Designing a minibinder against bacterial thymidylate kinase

The target is a bacterial thymidylate kinase, an enzyme that phosphorylates thymidine monophosphate on the way to making DNA.

Target sequence: MSEPSFYGNFGELPGKLVIVEGIDGSGKSTQLDLLRKWIVSQGYCAYFSEWNSSPVVRSITKMGKDQHLLSPMTFSLIHAADFADRLDRTILPPLRAGAVVLTDRYIFTAFARDAARRVNPDYVRRVYRFAPRPSAAFYFRVPLDEALNRILAGRPELKHYEAGMDLGLSDDPIESFRLFQRRILDEYERMVPEFGLQVVDATLPITEQQRLVRKIVGPLLNGCLRKPTLPYADLARDQGLTGHYLNELAEEMRAT

The site is mostly helical. Target residues Ile60, Met73, Leu77, Ile78, Ala81, Leu92 and Phe130 supply a long nonpolar surface, accompanied by charged groups such as Asp88, Arg96 and Arg126. The loop around Thr242 lies at one end. The binder is a 63-residue miniprotein that lays two helices along this surface.

Starting binder: MTELYRELLKIWKELYESLKEIEEEFEKNGEINNPEDRKIFEKLLEKLEKKIKRVEKLEEEEE

Computed backbone of the complex, before any changes:
């Protein structure tokens, strides 16, 4: 099975990249937070990364703010640029430094959500070839009804795009969300053999899930950087990024 | 140029080249048929070009 062609293009990175994936309501974020705390308690340097809006594409995203106006393919490409900025800012520098990098969602989120919106999966795979190969990738498998119950118990309002309303699946936002999440879940299941995702049964008690995750991650920590986690700017300077580069990143945050 | 600078540039250049290839395929196939999508796609490419050139300039200033 082919994999993203990132292998061999950066050589061996001294850090370890551990990712968590799953549909909303899977509990993956809880597991990642527990893992981060454990790794730090074992004396390792750990950095956390999650999917956030990127200043590189923020103005473009605002121009297409009403997602009804953009095709799924265009939105997919904007998200890929957003992900590249995430790698630039939060993932590669700590990996080069030998740290453990923990990410909440990775390229597989894009693959699943874009395919659920009928974006050509070959294009999406091609666009994300720049991504480094994770050291471990966990898929937190949860039955759809259980995930929905967890989300609805919190009773947040569902945003239009979040509920898949752009797809015309249902006039009812709750039913549209359910149908959209079913598509995403199906795509994750296809990706398990495609990418060798480590499946964790998200219906197990939290402590049991965490025990399984640590069994896989523990051996990966050998040789990782053992010192207190530094602020990102200090880490970046240690890795050879200049003050000019750090100033450029700050200016991008302020750009209109 | 440091190893990290080279790796960061590689990410942005590979993304840019992938988007250029997709743009060419869409043009040949007529698949970009929404003017708003075309405008956004072109602005995205422009932003990536500027990012790449800015990082390259910063690398050159360090040498």

All structures and outcomes here come from computer predictions, and none has been measured in an experiment. Each design adds substitutions to the working design, meaning the best sequence so far, and is compared with it.

Design 1. Leu4Met, near the start of the binder's first helix, is predicted to be damaging. Leucine lies against the target's Leu92, Pro93, Gln239 and Leu241, and methionine keeps all but Gln239. The binder's Leu8 also slips off target Leu92, and its Lys43 off target Ile60. A branched leucine may hold this end of the helix more firmly than a flexible methionine does. The starting sequence remains the working design.

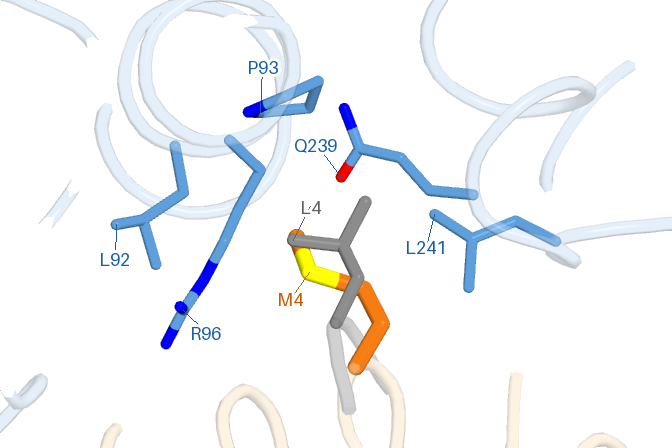
Leu4Met beside target Leu92, Pro93, Arg96, Gln239 and Leu241, with the old side chain in gray, the new one in orange and target residues in blue. These views use one predicted model apiece and draw its polar contacts as dashes; a bond that most other predictions lack is treated as absent in the text.

Design 2. With Glu14Met, in the first helix, the modelled interaction gets stronger. Glutamate only grazes the target's Arg129 and Phe130, whereas methionine settles against both. Its nonpolar chain probably suits the aromatic ring and the hydrocarbon stem of the arginine better than a carboxylate does, even with a positive charge nearby. Met14 joins the working design.

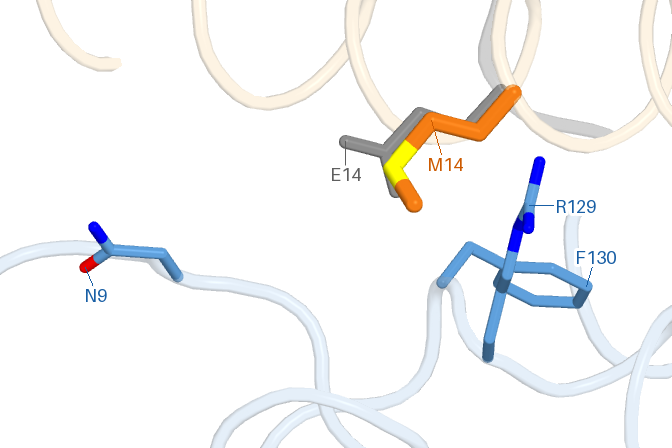
Glu14Met with target Asn9, Arg129 and Phe130.

Design 3. Glu3Ser and Leu8Arg, both in the first helix, together lower the predicted affinity. Position 3 gives up only a glancing contact with target Arg96. Arg8 forms a salt bridge with target Asp88 but loses the leucine's packing against Leu92 and Tyr245, and the binder's Leu4, Tyr5 and Leu44 also lose some packing. Putting a charge into a nonpolar cluster is the likelier cause, though the substitutions are not tested separately. Neither is kept.

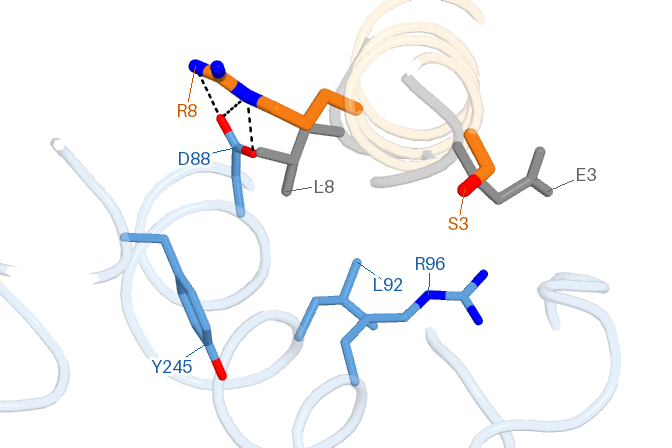
Leu8Arg and Glu3Ser with target Asp88, Leu92, Arg96 and Tyr245.

Design 4. Shortening two first-helix side chains, through Glu7Asp and Lys10Gln, is predicted to be advantageous. Like the glutamate, Asp7 touches target Phe10 and pairs with Arg96. Like the lysine, Gln10 hydrogen-bonds to the backbone of target Asn9. Elsewhere, the binder's Lys51 loses its salt bridge to target Glu252, and its Leu58 leaves target Glu248. These contacts do not explain the gain, and neither substitution can take sole credit. Both join Met14 in the working design.

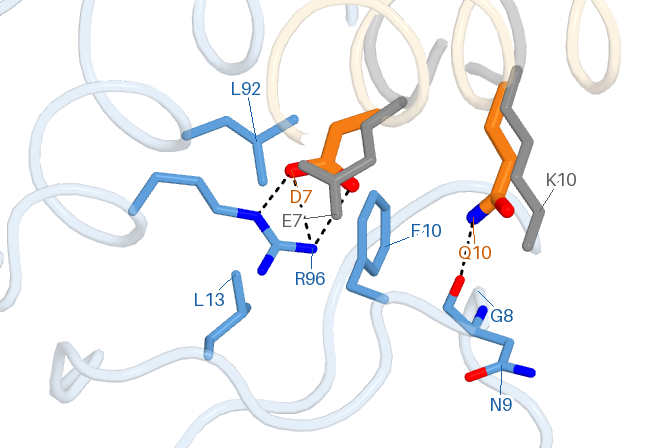
Glu7Asp and Lys10Gln with target Gly8, Asn9, Phe10, Leu13, Leu92 and Arg96.

Design 5. Met1Asn at the binder's tip and Ile11Val in its first helix leave predicted affinity about the same. Position 1 lets go of target Gln239. The smaller Val11 stays with target Phe10, Leu87 and Phe130, and picks up Ala84 while losing Asp88 and Leu92. The binder's Trp12 reaches target Val56, and its Leu44 leaves target Ile78. Valine seems to preserve enough nonpolar packing, but the working design is unchanged.

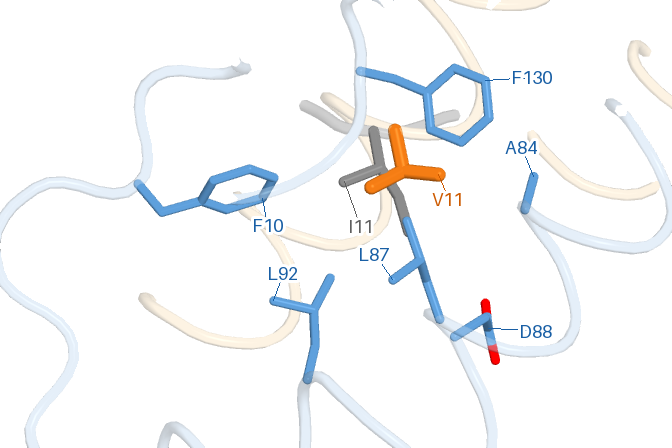
Ile11Val among target Phe10, Ala84, Leu87, Asp88, Leu92 and Phe130.

Design 6. Asn29Lys, at the end of the first helix, is predicted to be tolerated. Asparagine hardly reaches target Tyr123, while the longer lysine makes a hydrogen bond to it. At the edge of an interface, such a bond may be worth little more than the bonds to water it replaces. The working design keeps Asn29.

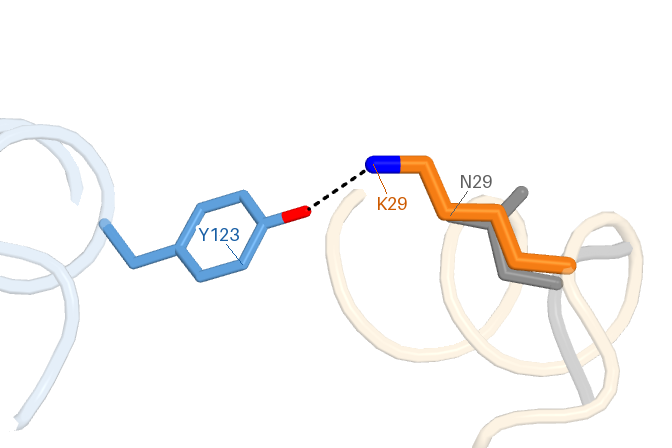
Asn29Lys next to target Tyr123.

Design 7. The modelled interaction holds steady with Glu25Arg in the first helix and Glu36Ser in the second. Glu25 has a hydrogen bond to target Tyr123 and a salt bridge to Arg126; arginine instead leans on the tyrosine and brings a like charge near Arg126. Position 36 trades packing on target Gln67 for a faint touch of Leu69, and the binder's Asp37 leaves target Leu70. Water may soften the charge reversal. Neither substitution is carried forward.

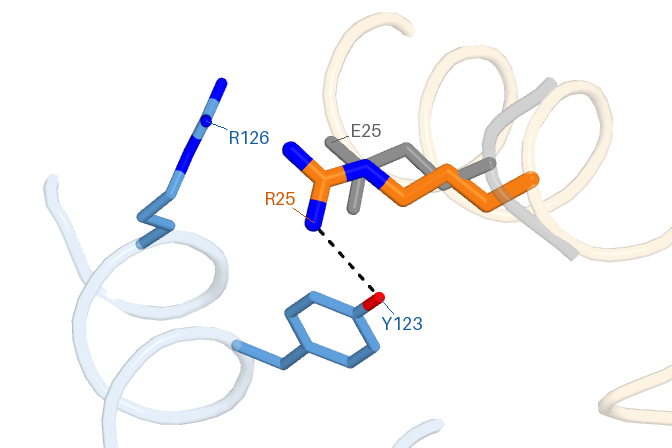
Glu25Arg beside target Tyr123 and Arg126.

Design 8. Phe26Thr, late in the first helix, makes no clear difference to predicted affinity. The ring covers target Met73 and Tyr123, but threonine reaches only the tyrosine. The binder's Ser18 and Ile22 now meet target Val127, and its Glu31 gains a hydrogen bond to target Tyr123 as its Glu25 loses one. These adjustments may offset the missing ring. Phe26 stays.

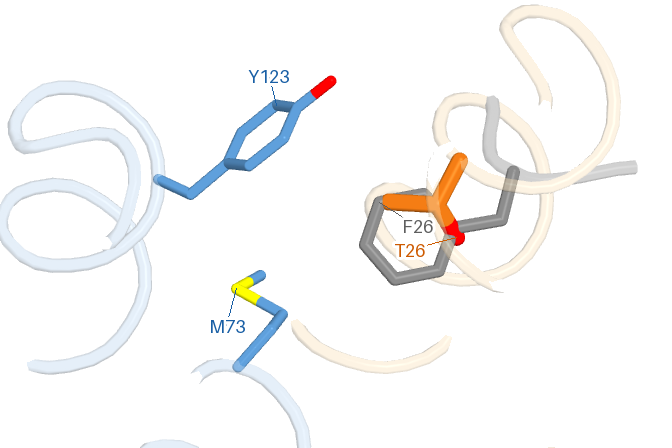
Phe26Thr with target Met73 and Tyr123.

Design 9. Glu62Lys reverses a charge at the end of the second helix and is predicted to be tolerated. Glutamate rests on target Thr242, while lysine rests on Gly240 and hydrogen-bonds to its backbone. The binder's Leu4 gains target Gln239, and its Leu44 loses target Ile78. One loop contact appears to be about as useful as the other, and Glu62 is retained.

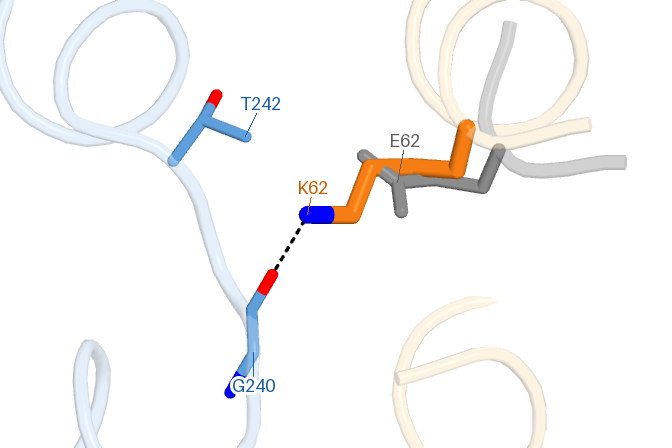
Glu62Lys by target Gly240 and Thr242.

Design 10. After Glu21Asp, in the first helix, the modelled interaction is essentially unchanged. The shorter acid only brushes target Arg126, where glutamate forms a salt bridge, and the binder's Leu44 again leaves target Ile78. As in design 7, pairing with Arg126 looks dispensable, perhaps because another binder glutamate remains nearby each time. The working design keeps Glu21.

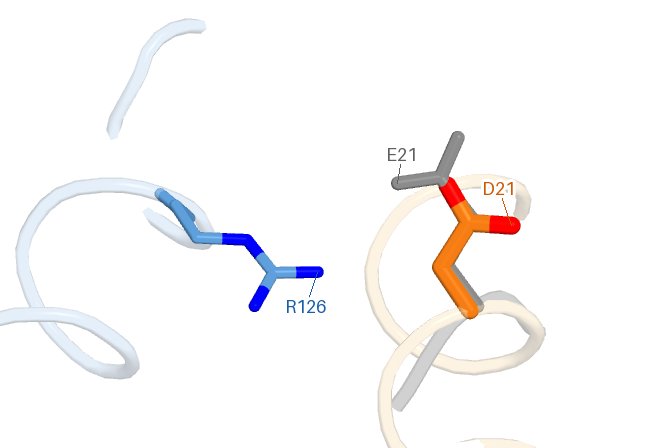
Glu21Asp near target Arg126.

Design 11. Tyr5His, early in the first helix, is predicted to be neutral. Tyrosine packs against target Leu241, Thr242 and Tyr245, with hydrogen bonds to the side chain and backbone of Thr242. Histidine keeps Leu241 and turns to Gly240, touching it and bonding to its backbone. The binder's Leu4 picks up target Gln239, and its Arg54 picks up target Tyr245. The bonds to Thr242 seem unnecessary, although Tyr5 stays.

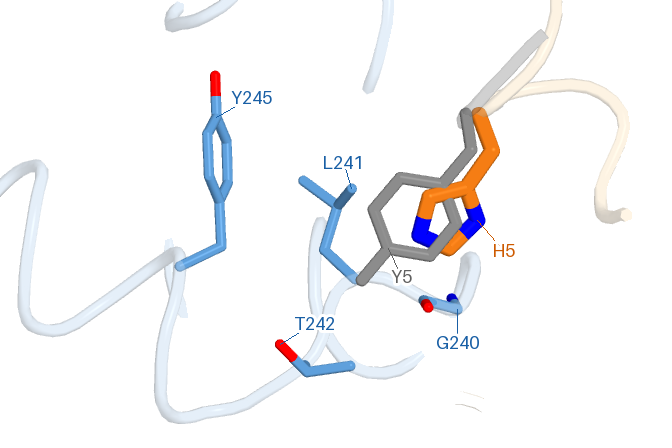
Tyr5His with target Gly240, Leu241, Thr242 and Tyr245.

Design 12. Met1Asn returns with Lys50Arg, in the second helix, and predicted affinity stays level. Position 1 again loses target Gln239, which the binder's Leu4 now touches. Neither lysine nor arginine at position 50 makes a lasting contact with the target, so little change is unsurprising. Neither substitution is adopted.

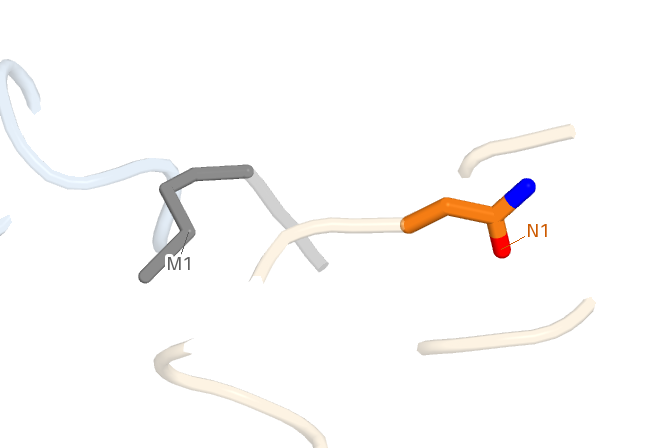
Met1Asn, with the old binder overlaid on the new pose and no target residue near enough to draw.

Design 13. Glu36Gln and Leu44Phe, both in the second helix, are together predicted to be severely damaging. Gln36 keeps the contact with target Gln67. Leu44 fits among target Ile60, Leu77 and Ile78, whereas phenylalanine holds Ile60, loses the other two and reaches Ala81. The binder's Leu15 comes away from target Ala80 and Ala81, and its Glu25 loses the hydrogen bond to target Tyr123. The larger ring plausibly crowds the neighboring helix off its seat. Both substitutions are dropped.

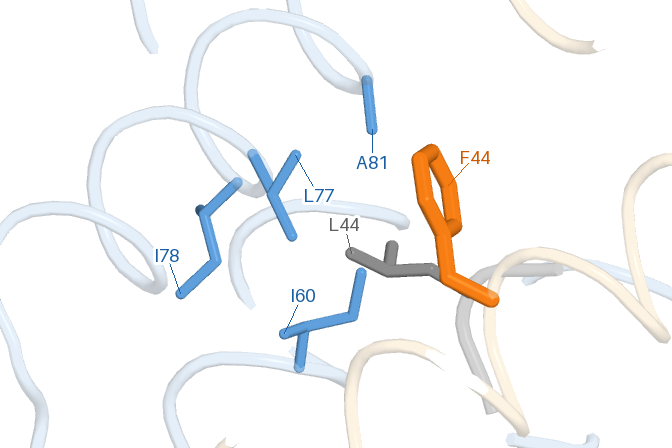
Leu44Phe among target Ile60, Leu77, Ile78 and Ala81.

Design 14. When Leu44Phe is paired with Asp7Leu, the modelled interaction gets much weaker. Leu7 still touches target Phe10 but cannot form the salt bridge with Arg96. Phe44 now meets target Leu77 and Ala81, losing Ile60 and Ile78. The binder's Leu4 trades target Leu92 for Gln239, while its Leu8 and Met14 gain target Leu241 and Gly8, respectively. Binder Leu15 again loses both target alanines, which points toward the shared phenylalanine, though the missing salt bridge may contribute. The working design stands.

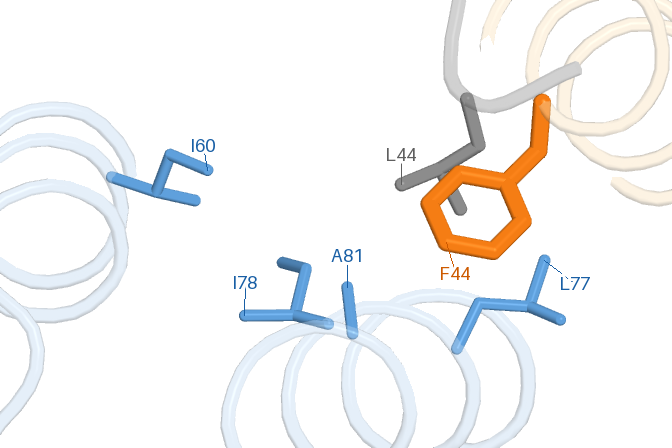
Leu44Phe, here accompanied by Asp7Leu, with target Ile60, Leu77, Ile78 and Ala81.

Design 15. Predicted affinity is far lower with Asn34Gly, in the binder's connecting loop, and Leu44Ala. Glycine loses the asparagine's hydrogen bond to the backbone of target Leu69 and may loosen the loop. Alanine is too short to stay in touch with target Ile60, Leu77 or Ile78. Along with the phenylalanine designs, this suggests that position 44 needs a closely fitting side chain, although it is never changed alone. Asn34 and Leu44 remain.

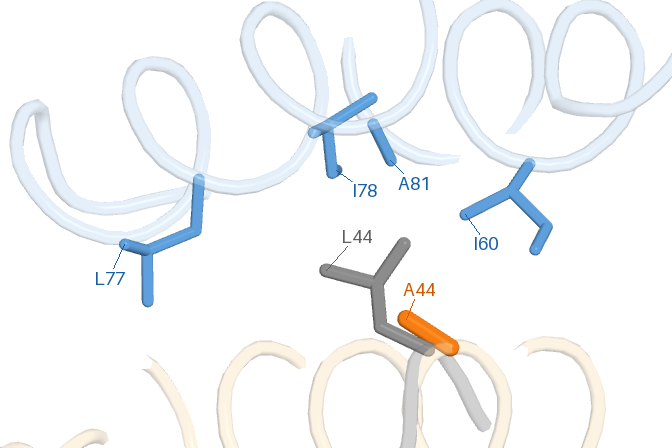
Leu44Ala with target Ile60, Leu77, Ile78 and Ala81.

Design 16. Tyr5Phe removes a hydroxyl from the first helix and is predicted to be tolerated. The tyrosine's hydrogen bonds to target Thr242 disappear, as does its steady packing on Leu241, Thr242 and Tyr245. The contacts do not explain why this costs so little, but together with histidine, the result suggests that the interface depends little on the tyrosine's grip on this loop. The substitution is not kept.

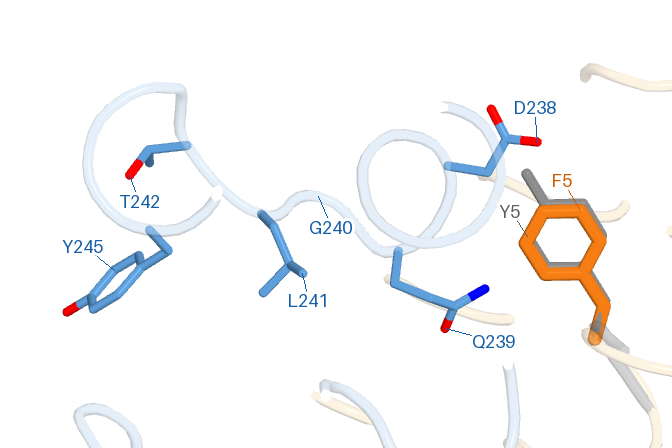
Tyr5Phe beside target Asp238, Gln239, Gly240, Leu241, Thr242 and Tyr245.

The best overall is design 4, which carries Glu7Asp, Lys10Gln and Glu14Met. Its predicted affinity is higher than that of the starting binder, and its interface is modelled with confidence.

Final binder: MTELYRDLLQIWKMLYESLKEIEEEFEKNGEINNPEDRKIFEKLLEKLEKKIKRVEKLEEEEE

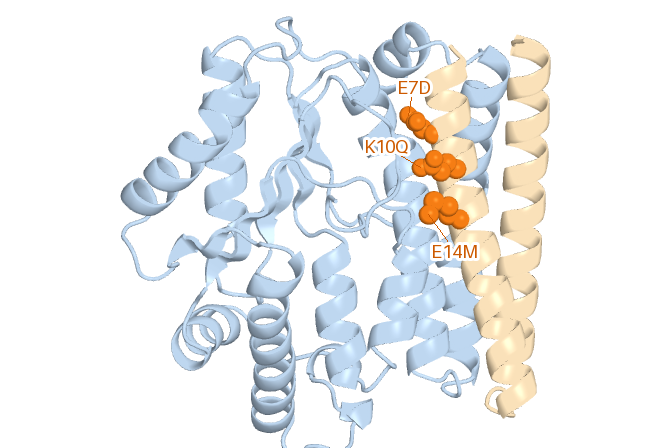
The final complex, with the target in pale blue, the binder in pale orange and the side chains that differ from the start as orange spheres.

For this target, the predictions favor well-fitted nonpolar side chains along both binder helices. Leucine at binder position 44 appears especially important, sitting among target Ile60, Leu77 and Ile78. On the first helix, the favored choices are leucines at 4 and 8 around target Leu92, isoleucine or valine at 11, and methionine at 14 against target Arg129 and Phe130. The binder's Trp12, Leu15, Asp37 and Ile40 also make extensive modelled contacts, but their importance is untested.

Among polar residues, the predictions favor binder Asp7 and Gln10 as a pair, facing target Arg96 and the backbone of Asn9. They allow more freedom at binder positions 1, 5, 21, 25, 26, 29, 50 and 62, where the changes tried have little predicted effect even when a hydrogen bond or salt bridge comes or goes. They argue against methionine at 4 and, with the caution that these come from paired substitutions, against burying a charge at 8 or making position 44 either bulkier or much smaller.